Nanobody Recognition of a TfoX/Sxy Family Protein: Reading an Interface Swap by Swap

The surface covered here is a mixed one: greasy side chains from strands and loops, several tyrosines, and a few lysines that bring positive charge. It belongs to a TfoX/Sxy family protein from Rhodobacterales, possibly one domain of it. The binder is a nanobody, a single antibody domain that reaches its target mainly through three loops, CDR1, CDR2 and CDR3. All structures and binding effects below are computed predictions, not laboratory results.

Target sequence: MFGGLAIYADGNIFALLMGSGNLMLKAKGDLAQALQDEGCTQFTYNTKSKIPTAMPYWTLPDAAMDDHELACGWARGSLRQNS
Parent nanobody sequence at the start: QVQLVESGGALVQPGGSLRLSCAASGFTSPPAEIRWYRQAPGKEREWVAGMLPFLGDTSYEDSVKGRFTISRDDARNTVYLQMNSLKPEDTAVYYCNVDYYGDYWGQGTQVTVSS

Computed backbone of the complex, before any changes:
């Protein structure tokens, strides 16, 4: 079982805070592609059937971890996409 | 093809209990998020409860906290909403919704709480 916390805005999940302390952003489509282009990693886990399953959650770019405004920019993108 | 079918809606007296089911088919992996919504006549559809299967995280709208419980049976691909201490204000059509490479909705099941 994964440890983590979902972060909501107006009943919509846009981010996870994992037990490791890693923040992950909900993203699909163009936003997910943008995160992938920045070298970010998509969350995956194994189901009970041992099949790897990719979830629509991505790490943030390293620059955003040290820059509040960059992080907020990415978060706003997720909120627009997931609301 | 992905399908969601709600069932278990009924007429029940105030204070009663009811368990709704949402049978899911056509999924090759667990959905990212599962939700219950409800819509009363003349009102907008409102979110009731949600869960992320991979975390086990659950959340509830304030008016149902402590009374409703969302749960899932992975083996049957079925999601439940256990509704206890039902009130007339819980009267609505209840819909399940999943986030699985897109939004999918069931057709709804009617819950009526009345003397």
């Amino acid at each position: 079982m994964f440890g983590g916390l979902a972060i909501y805005a107006d009943g919509n999940i846009f981010a996870l805070l994992m037990g490791s302390g890693n923040l992950m952003l909900k993203a699909k489509g163009d936003l997910a592609q943008a995160l992938q282009d920045e070298g970010c990693t998509q969350f995956t886990y194994n189901t009970k059937s041992k099949i790897p399953t990719a979830m629509p959650y991505w790490t943030l770019p390293d620059a955003a971890m040290d820059d509040h405004e960059l992080a907020c920019g990415w978060a706003r993108g997720s909120l627009r996409q997931n609301s | 093809q992905v399908q969601l079918v709600e069932s278990g809606g009924a007429l029940v007296q105030p204070g009663g209990s009811l368990r709704l089911s949402c049978a899911a088919s056509g999924f090759t992996s667990p959905p990212a998020e599962i939700r219950w919504y409800r819509q009363a006549p003349g009102k907008e559809r409102e979110w009731v409860a949600g869960m992320l299967p991979f975390l086990g995280d659950t959340s509830y709208e304030d008016s149902v906290k402590g009374r409703f419980t969302i749960s899932r049976d992975d083996a049957r691909n079925t999601v439940y909403l256990q509704m206890n201490s039902l009130k007339p204000e819980d009267t609505a059509v209840y819909y399940c919704n999943v986030d699985y490479y897109g939004d999918y909705w069931g057709q709804g099941t009617q819950v009526t709480v009345s003397s």

Residues are numbered sequentially along each chain, not by an antibody scheme. In the starting model, CDR2 covers the greasy part of the target: binder Leu52 lies against target Ile13, Phe54 sits among Leu16, Phe43, Tyr45, Met55 and Tyr57, and Leu55 meets Phe2, Gly4 and Leu16. Binder Asp57 and Ser59 both hydrogen-bond to target Tyr8. Binder Glu33 in CDR1 and Asp99 in CDR3 form salt bridges with target lysines, while binder Arg35 lies close to Lys26, a like charge. Each mutant below is compared with the parent sequence, meaning the best design so far.

1. The first swap is L52M in CDR2. In the parent sequence, Leu52 rests against target Ile13. The mutant is predicted to be deleterious, so Leu52 stays. The model does not place Met52 with confidence, so no new contact can be read. Methionine is also hydrophobic, which suggests that greasiness alone is not enough here and that side-chain shape matters.

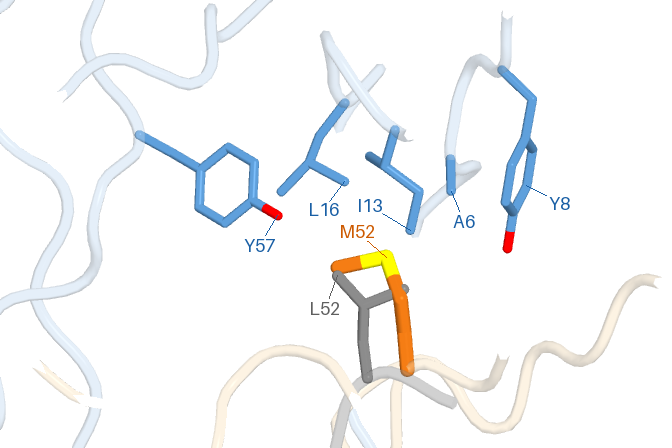
Close-up of L52M, with the old side chain in gray, the new one in orange, and target residues Ala6, Tyr8, Ile13, Leu16 and Tyr57 in blue. Throughout, dashed lines are the polar contacts of just the one model drawn; the description keeps to bonds found in a majority of the models.

2. Next comes D57E, also in CDR2. Asp57 hydrogen-bonds to target Tyr8. Predicted binding is improved, and Glu57 is carried forward. The new side chain lies against target Ala6, and the hydrogen bond to Tyr8 is gone. Glutamate keeps the charge and adds length, which probably lets it reach a different neighbor.

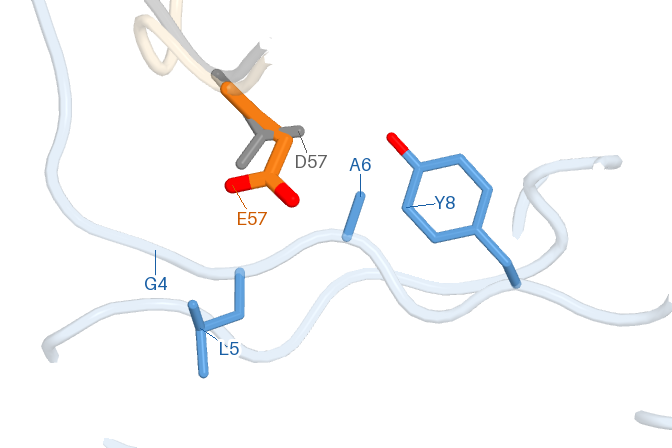
Close-up of D57E, with target residues Gly4, Leu5, Ala6 and Tyr8.

3. This mutant pairs F54Y in CDR2 with Y101Q in CDR3. Phe54 contacts target Phe2, Leu16, Phe43, Met55 and Tyr57, and its backbone hydrogen-bonds to the backbone of Phe2. Tyr101 makes only slight contact with Thr53 and Ala54. Together the swaps are predicted to weaken binding strongly, and the parent sequence is kept. Neither new side chain has a dependable position. Tyrosine's added hydroxyl may suit this greasy setting poorly, but the pair does not separate the two effects.

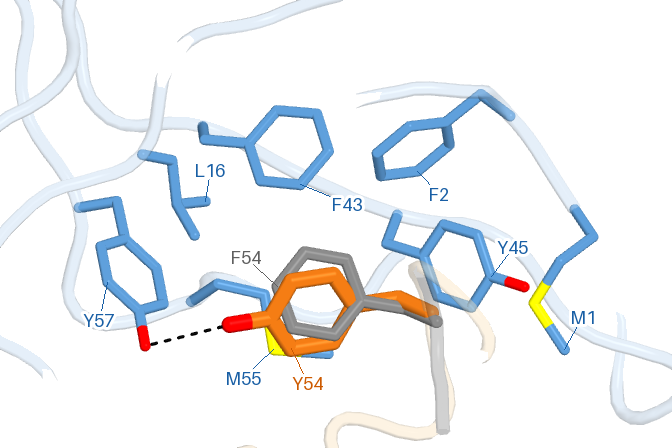
Close-up of F54Y, with target residues Met1, Phe2, Leu16, Phe43, Tyr45, Met55 and Tyr57.

4. Here L52Y is combined with T58S, both in CDR2. Leu52 still covers target Ile13, while Thr58 has no lasting contact with the target. The mutant is predicted to be strongly deleterious, and neither swap is kept. Both new side chains are placed without confidence. Tyrosine is much bulkier than leucine and may not fit against Ile13, though T58S was not tested separately.

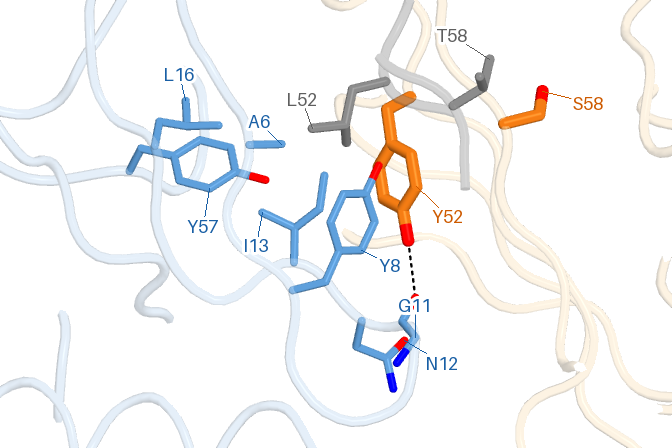
Close-up of L52Y and T58S, with target residues Ala6, Tyr8, Gly11, Asn12, Ile13, Leu16 and Tyr57.

5. T28P changes the start of CDR1. In this parent sequence, Thr28 has no lasting contact with the target. Predicted binding is reduced, and threonine remains. The position of Pro28 is uncertain, and the contacts do not explain the loss.

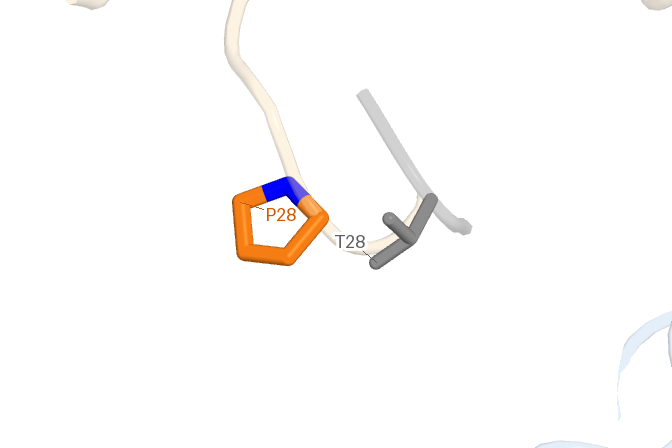
Close-up of T28P, where no target residue is close enough to be drawn.

6. The next mutant joins L55N in CDR2 to D99F in CDR3. Leu55 nestles against target Phe2, Gly4 and Leu16; Asp99 forms a salt bridge with Lys28. The combination is predicted to weaken binding by a large margin, so the parent sequence stands. Neither replacement is modelled reliably. One swap puts a polar group in a greasy site and the other removes a negative charge facing a lysine; either or both could be responsible.

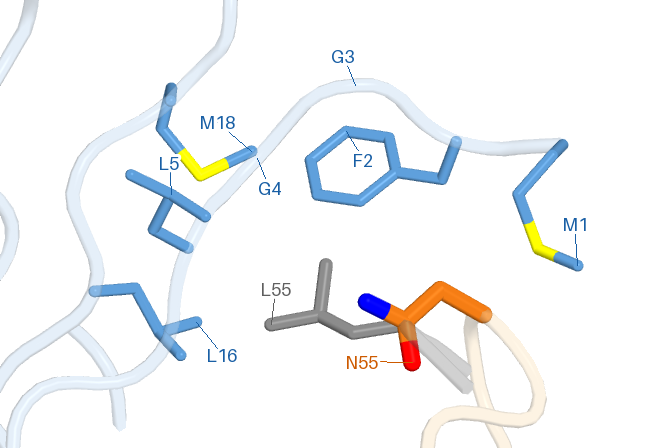
Close-up of L55N, with target residues Met1, Phe2, Gly3, Gly4, Leu5, Leu16 and Met18.

7. L55Y tests the same CDR2 position alone. The leucine being replaced has the contacts just described, with Phe2, Gly4 and Leu16 of the target. This mutant is predicted to be strongly deleterious, and Leu55 is retained. The model gives Tyr55 no trustworthy placement. The likely problem is size, since tyrosine is far larger than leucine.

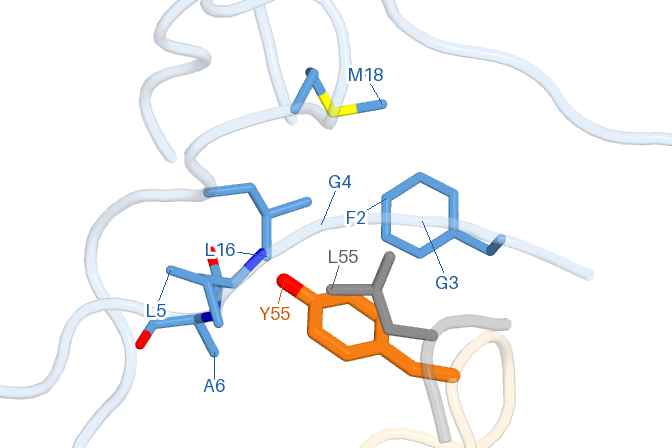
Close-up of L55Y, with target residues Phe2, Gly3, Gly4, Leu5, Ala6, Leu16 and Met18.

8. Two CDR2 swaps arrive together, F54W and S59N. Phe54 contacts target Phe2, Leu16, Phe43, Met55 and Tyr57 and has its backbone bond to Phe2; Ser59 touches Tyr8 and hydrogen-bonds to it. The pair is predicted to strengthen binding, and both swaps join the parent sequence. Trp54 keeps Leu16, Phe43, Met55 and Tyr57 but loses the contacts with Phe2, while Asn59 still touches Tyr8 without the hydrogen bond. Tryptophan's larger aromatic surface plausibly helps, but the gain cannot be assigned to either swap.

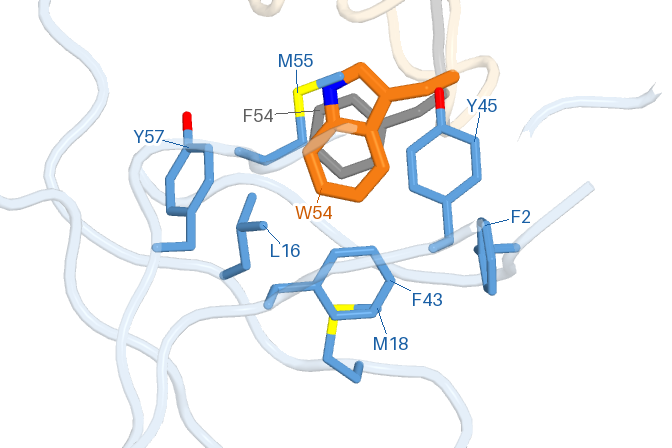
Close-up of F54W, with target residues Phe2, Leu16, Met18, Phe43, Tyr45, Met55 and Tyr57.

9. E33Y alters CDR1. Glu33 forms a salt bridge with target Lys26. Predicted binding is greatly reduced, and the glutamate stays. Tyr33 is not confidently positioned. Because tyrosine is uncharged at ordinary pH, it cannot replace that salt bridge, which is the probable cost.

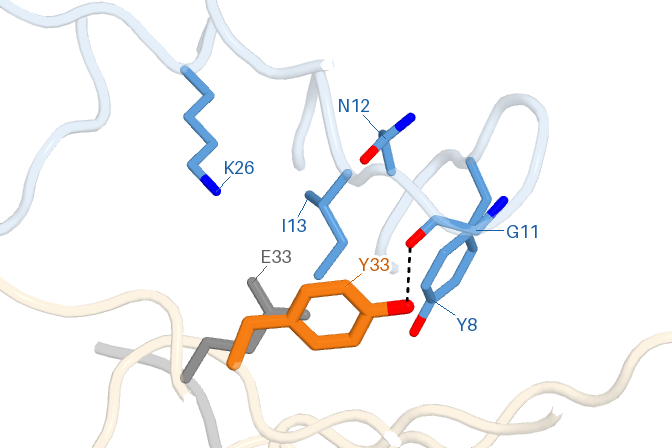
Close-up of E33Y, with target residues Tyr8, Gly11, Asn12, Ile13 and Lys26.

10. R35K in CDR1 is tried with Y101H in CDR3. Arg35 sits near target Lys26, a like charge, and the Tyr101 side chain hydrogen-bonds to the backbone of Ala54. The mutant is predicted to be deleterious, and the parent sequence is unchanged. Neither Lys35 nor His101 holds a lasting contact, although binder Pro30 now touches Tyr45. Losing the Tyr101 hydrogen bond may explain part of the result, but the swaps are not separated.

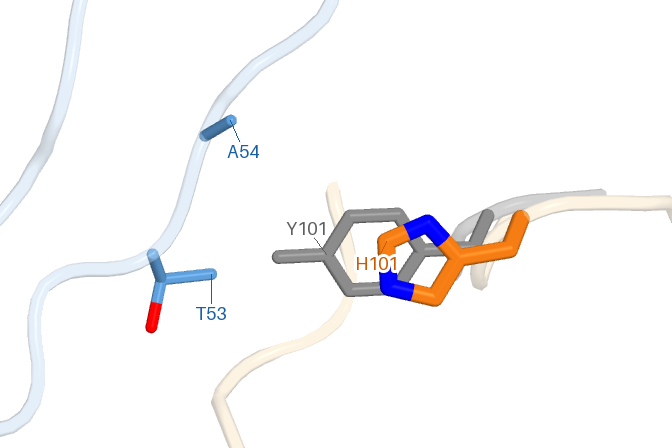
Close-up of Y101H, with target residues Thr53 and Ala54.

11. L55V and N59V place two valines in CDR2. Leu55 contacts target Phe2, Gly3, Gly4 and Leu16, while Asn59 lies against Tyr8. For this pair, the prediction is a large loss of binding, and neither valine is kept. Both are modelled without a clear position. Valine is greasy but shorter than leucine, so it may fill the site at 55 less well; the share due to N59V is unknown.

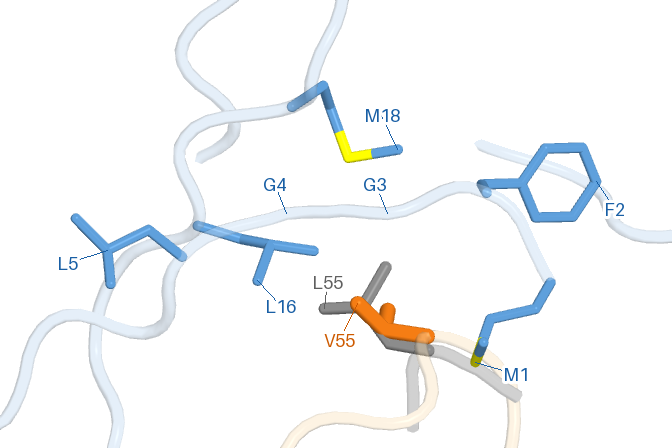
Close-up of L55V, with target residues Met1, Phe2, Gly3, Gly4, Leu5, Leu16 and Met18.

12. Four swaps come at once: P31Q in CDR1, L52P and L55I in CDR2, and D99L in CDR3. Pro31 grazes target Met55, Leu52 covers Ile13, Leu55 contacts Phe2, Gly3, Gly4 and Leu16, and Asp99 pairs with Lys28. The mutant is predicted to be strongly deleterious, and all four are dropped. None of the new side chains is placed with confidence. D99L removes a charge that faces a lysine, one possible cause among several.

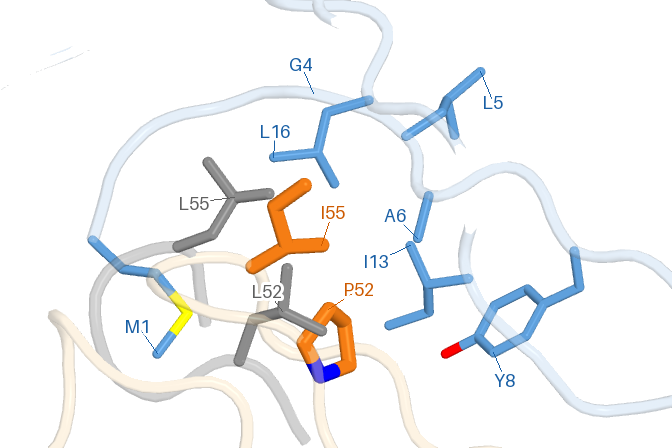
Close-up of L55I and L52P, with target residues Met1, Gly4, Leu5, Ala6, Tyr8, Ile13 and Leu16.

13. N59D is a single swap in CDR2, where Asn59 rests against target Tyr8. It is predicted to weaken binding, and asparagine remains. Asp59 keeps the contact with Tyr8, but the hydrogen bond from binder Tyr101 to the backbone of Ala54 disappears. That lost bond may contribute; the contacts at position 59 itself do not explain the change.

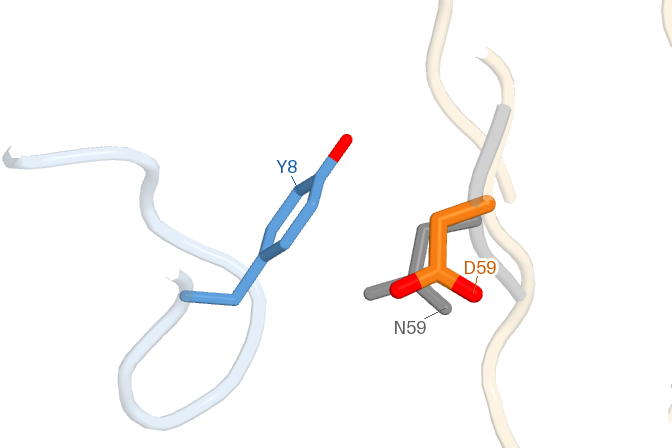
Close-up of N59D, with target residue Tyr8.

14. This mutant combines S29G and P30I in CDR1, E57A in CDR2 and D99E in CDR3. Ser29 lies against target Thr53, Pro30 lightly touches Tyr45, Thr47, Thr53 and Met55, Glu57 meets Ala6, and Asp99 pairs with Lys28. As a set, the swaps are predicted to be beneficial, and all four are carried forward. Ile30 lies on Tyr45, and its backbone hydrogen-bonds to Thr53. Glu99 now pairs with both Lys26 and Lys28, perhaps helped by its extra length. Gly29 and Ala57 make only light contacts. Elsewhere, Thr28 gains a backbone-to-backbone hydrogen bond with Ile51, and Tyr100 and Tyr101 settle against Thr53. No single swap can claim the gain.

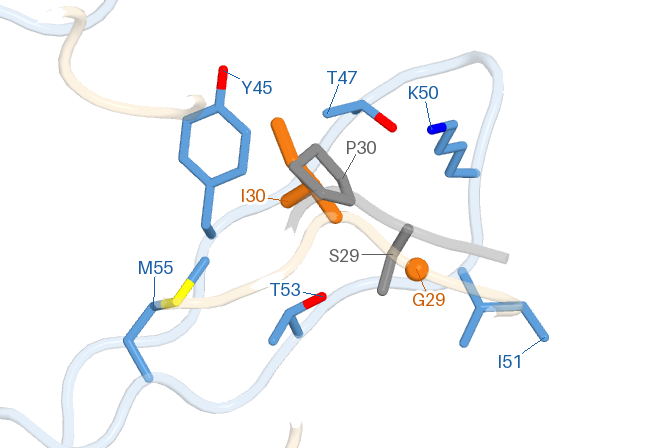
Close-up of P30I and S29G, with target residues Tyr45, Thr47, Lys50, Ile51, Thr53 and Met55.

15. A32L in CDR1 is paired with Y100W in CDR3. Ala32 touches target Pro56, and Tyr100 touches Thr53. Predicted binding is reduced, so both original residues stay. Leu32 reaches Met55 as well as Pro56, but Trp100 has no lasting contact. The backbone hydrogen bonds of Thr28 and Ile30 are also lost, as is Tyr101's contact with Thr53. These losses probably outweigh the added contact at 32.

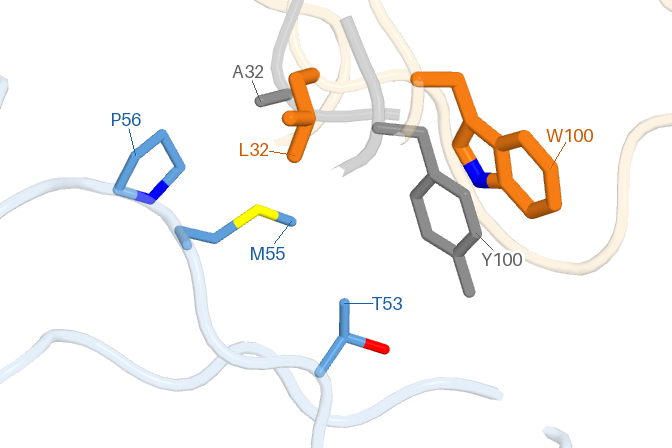
Close-up of A32L and Y100W, with target residues Thr53, Met55 and Pro56.

16. L55M and G56D are neighbors in CDR2. Leu55 contacts target Phe2, Gly3, Gly4 and Leu16; Gly56 has no lasting contact. The mutant is predicted to be neutral, and the parent sequence is retained. Met55 covers Phe2, Gly4, Leu5 and Leu16, while Asp56 just grazes Met1. Methionine is similarly greasy, which may be why it is tolerated, although opposing effects from the two swaps could also cancel.

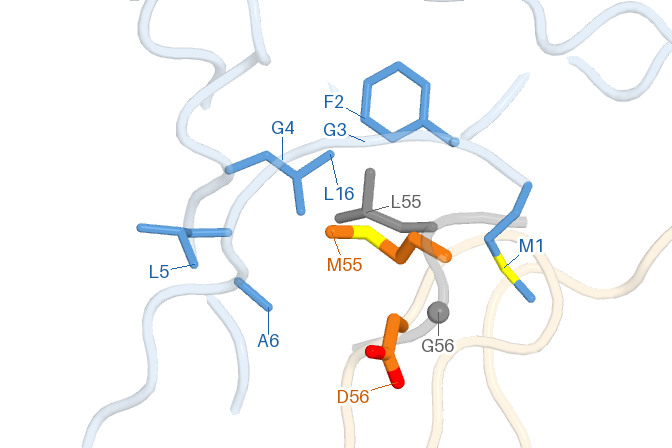
Close-up of L55M and G56D, with target residues Met1, Phe2, Gly3, Gly4, Leu5, Ala6 and Leu16.

17. T28P returns, now with N59E in CDR2. In the current parent sequence, Thr28 touches target Ile51 and shares a backbone-to-backbone hydrogen bond with it; Asn59 lies against Tyr8. The pair is predicted to strengthen binding, and both swaps are carried forward. Pro28 keeps both interactions with Ile51, and Glu59 still covers Tyr8. Binder Glu33 gains a hydrogen bond to Tyr8, and the framework residue Trp47 now touches that tyrosine too. The fuller set of contacts around Tyr8 may help, but the contribution of each swap remains open.

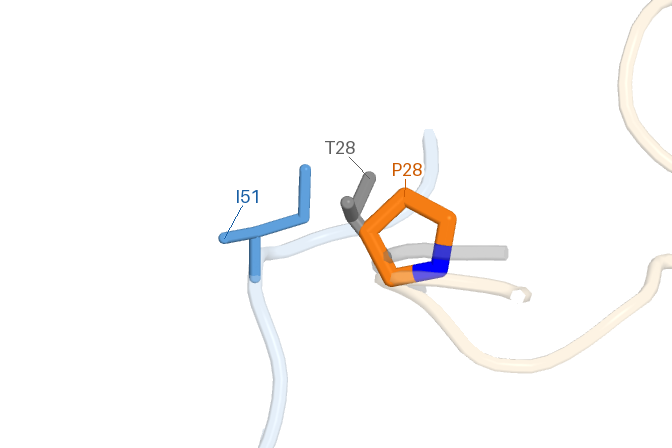
Close-up of T28P, with target residue Ile51.

18. W54F and E59S both revert CDR2 positions to their starting residues. Trp54 contacts target Leu16, Phe43, Tyr45, Met55 and Tyr57, and Glu59 lies against Tyr8. The mutant is predicted to be deleterious, and both swaps are rejected. Phe54 keeps all five contacts and adds Phe2, while Ser59 still touches Tyr8. Glu33 regains its salt bridge with Lys26 but loses its contacts with Tyr8 and Ile13, and Trp47 leaves Tyr8. Phenylalanine's smaller aromatic surface and the thinner contacts around Tyr8 are both plausible causes.

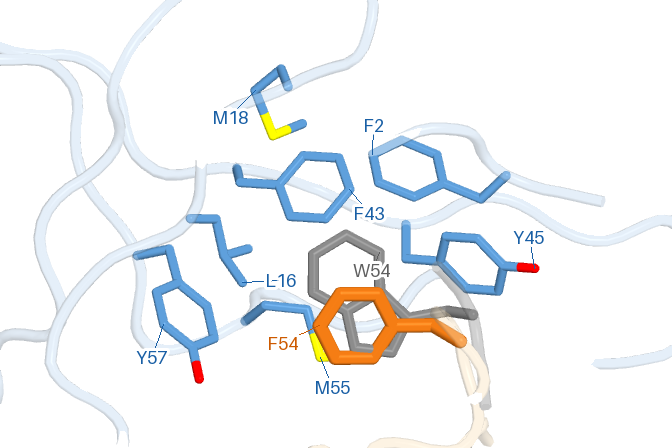
Close-up of W54F, with target residues Phe2, Leu16, Met18, Phe43, Tyr45, Met55 and Tyr57.

The best design overall is the mutant that brings in T28P and N59E. Relative to the start it carries T28P, S29G, P30I, F54W, D57A, S59E and D99E, and its predicted improvement is large.

Final nanobody sequence: QVQLVESGGALVQPGGSLRLSCAASGFPGIPAEIRWYRQAPGKEREWVAGMLPWLGATEYEDSVKGRFTISRDDARNTVYLQMNSLKPEDTAVYYCNVEYYGDYWGQGTQVTVSS

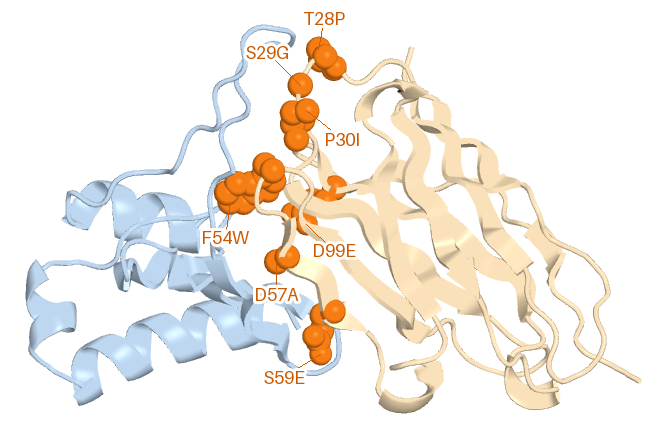
The whole final complex, with the target in pale blue, the binder in pale orange, and the side chains that differ from the start as orange spheres.

What this target wants from a binder

The predictions favor a greasy CDR2 center of well-matched size. At position 52, leucine is the best residue tried: methionine alone is worse, and mutants with tyrosine or proline there do much worse. Position 55 also favors leucine. Tyrosine alone is strongly unfavorable, and mutants carrying asparagine, valine or isoleucine fare badly, though always with other swaps present. Methionine appears tolerable. Position 54 favors a large, greasy aromatic, with tryptophan ahead of phenylalanine and tyrosine doubtful, but every comparison there includes a second swap.

Around the target's lysines, the predictions favor negative charge. Glu33 is worth keeping, since tyrosine in its place is strongly unfavorable. At position 99 an acid is the safer choice; glutamate appears in a successful mutant, while phenylalanine and leucine appear only in poor ones.

Position 59 faces Tyr8 and depends on more than charge: aspartate is worse than asparagine, yet glutamate arrives with a gain in a later parent sequence. Position 28 gives a similar warning, because proline is unfavorable alone early on but acceptable later, alongside N59E and a changed CDR1. In CDR3, keeping Tyr100 and Tyr101 is the cautious choice, as each mutant that replaces one of them does worse, always with another swap. What to avoid, then, is polar or badly sized side chains in the greasy center, loss of acids near the lysines, and the assumption that a swap's effect stays the same when its surroundings change.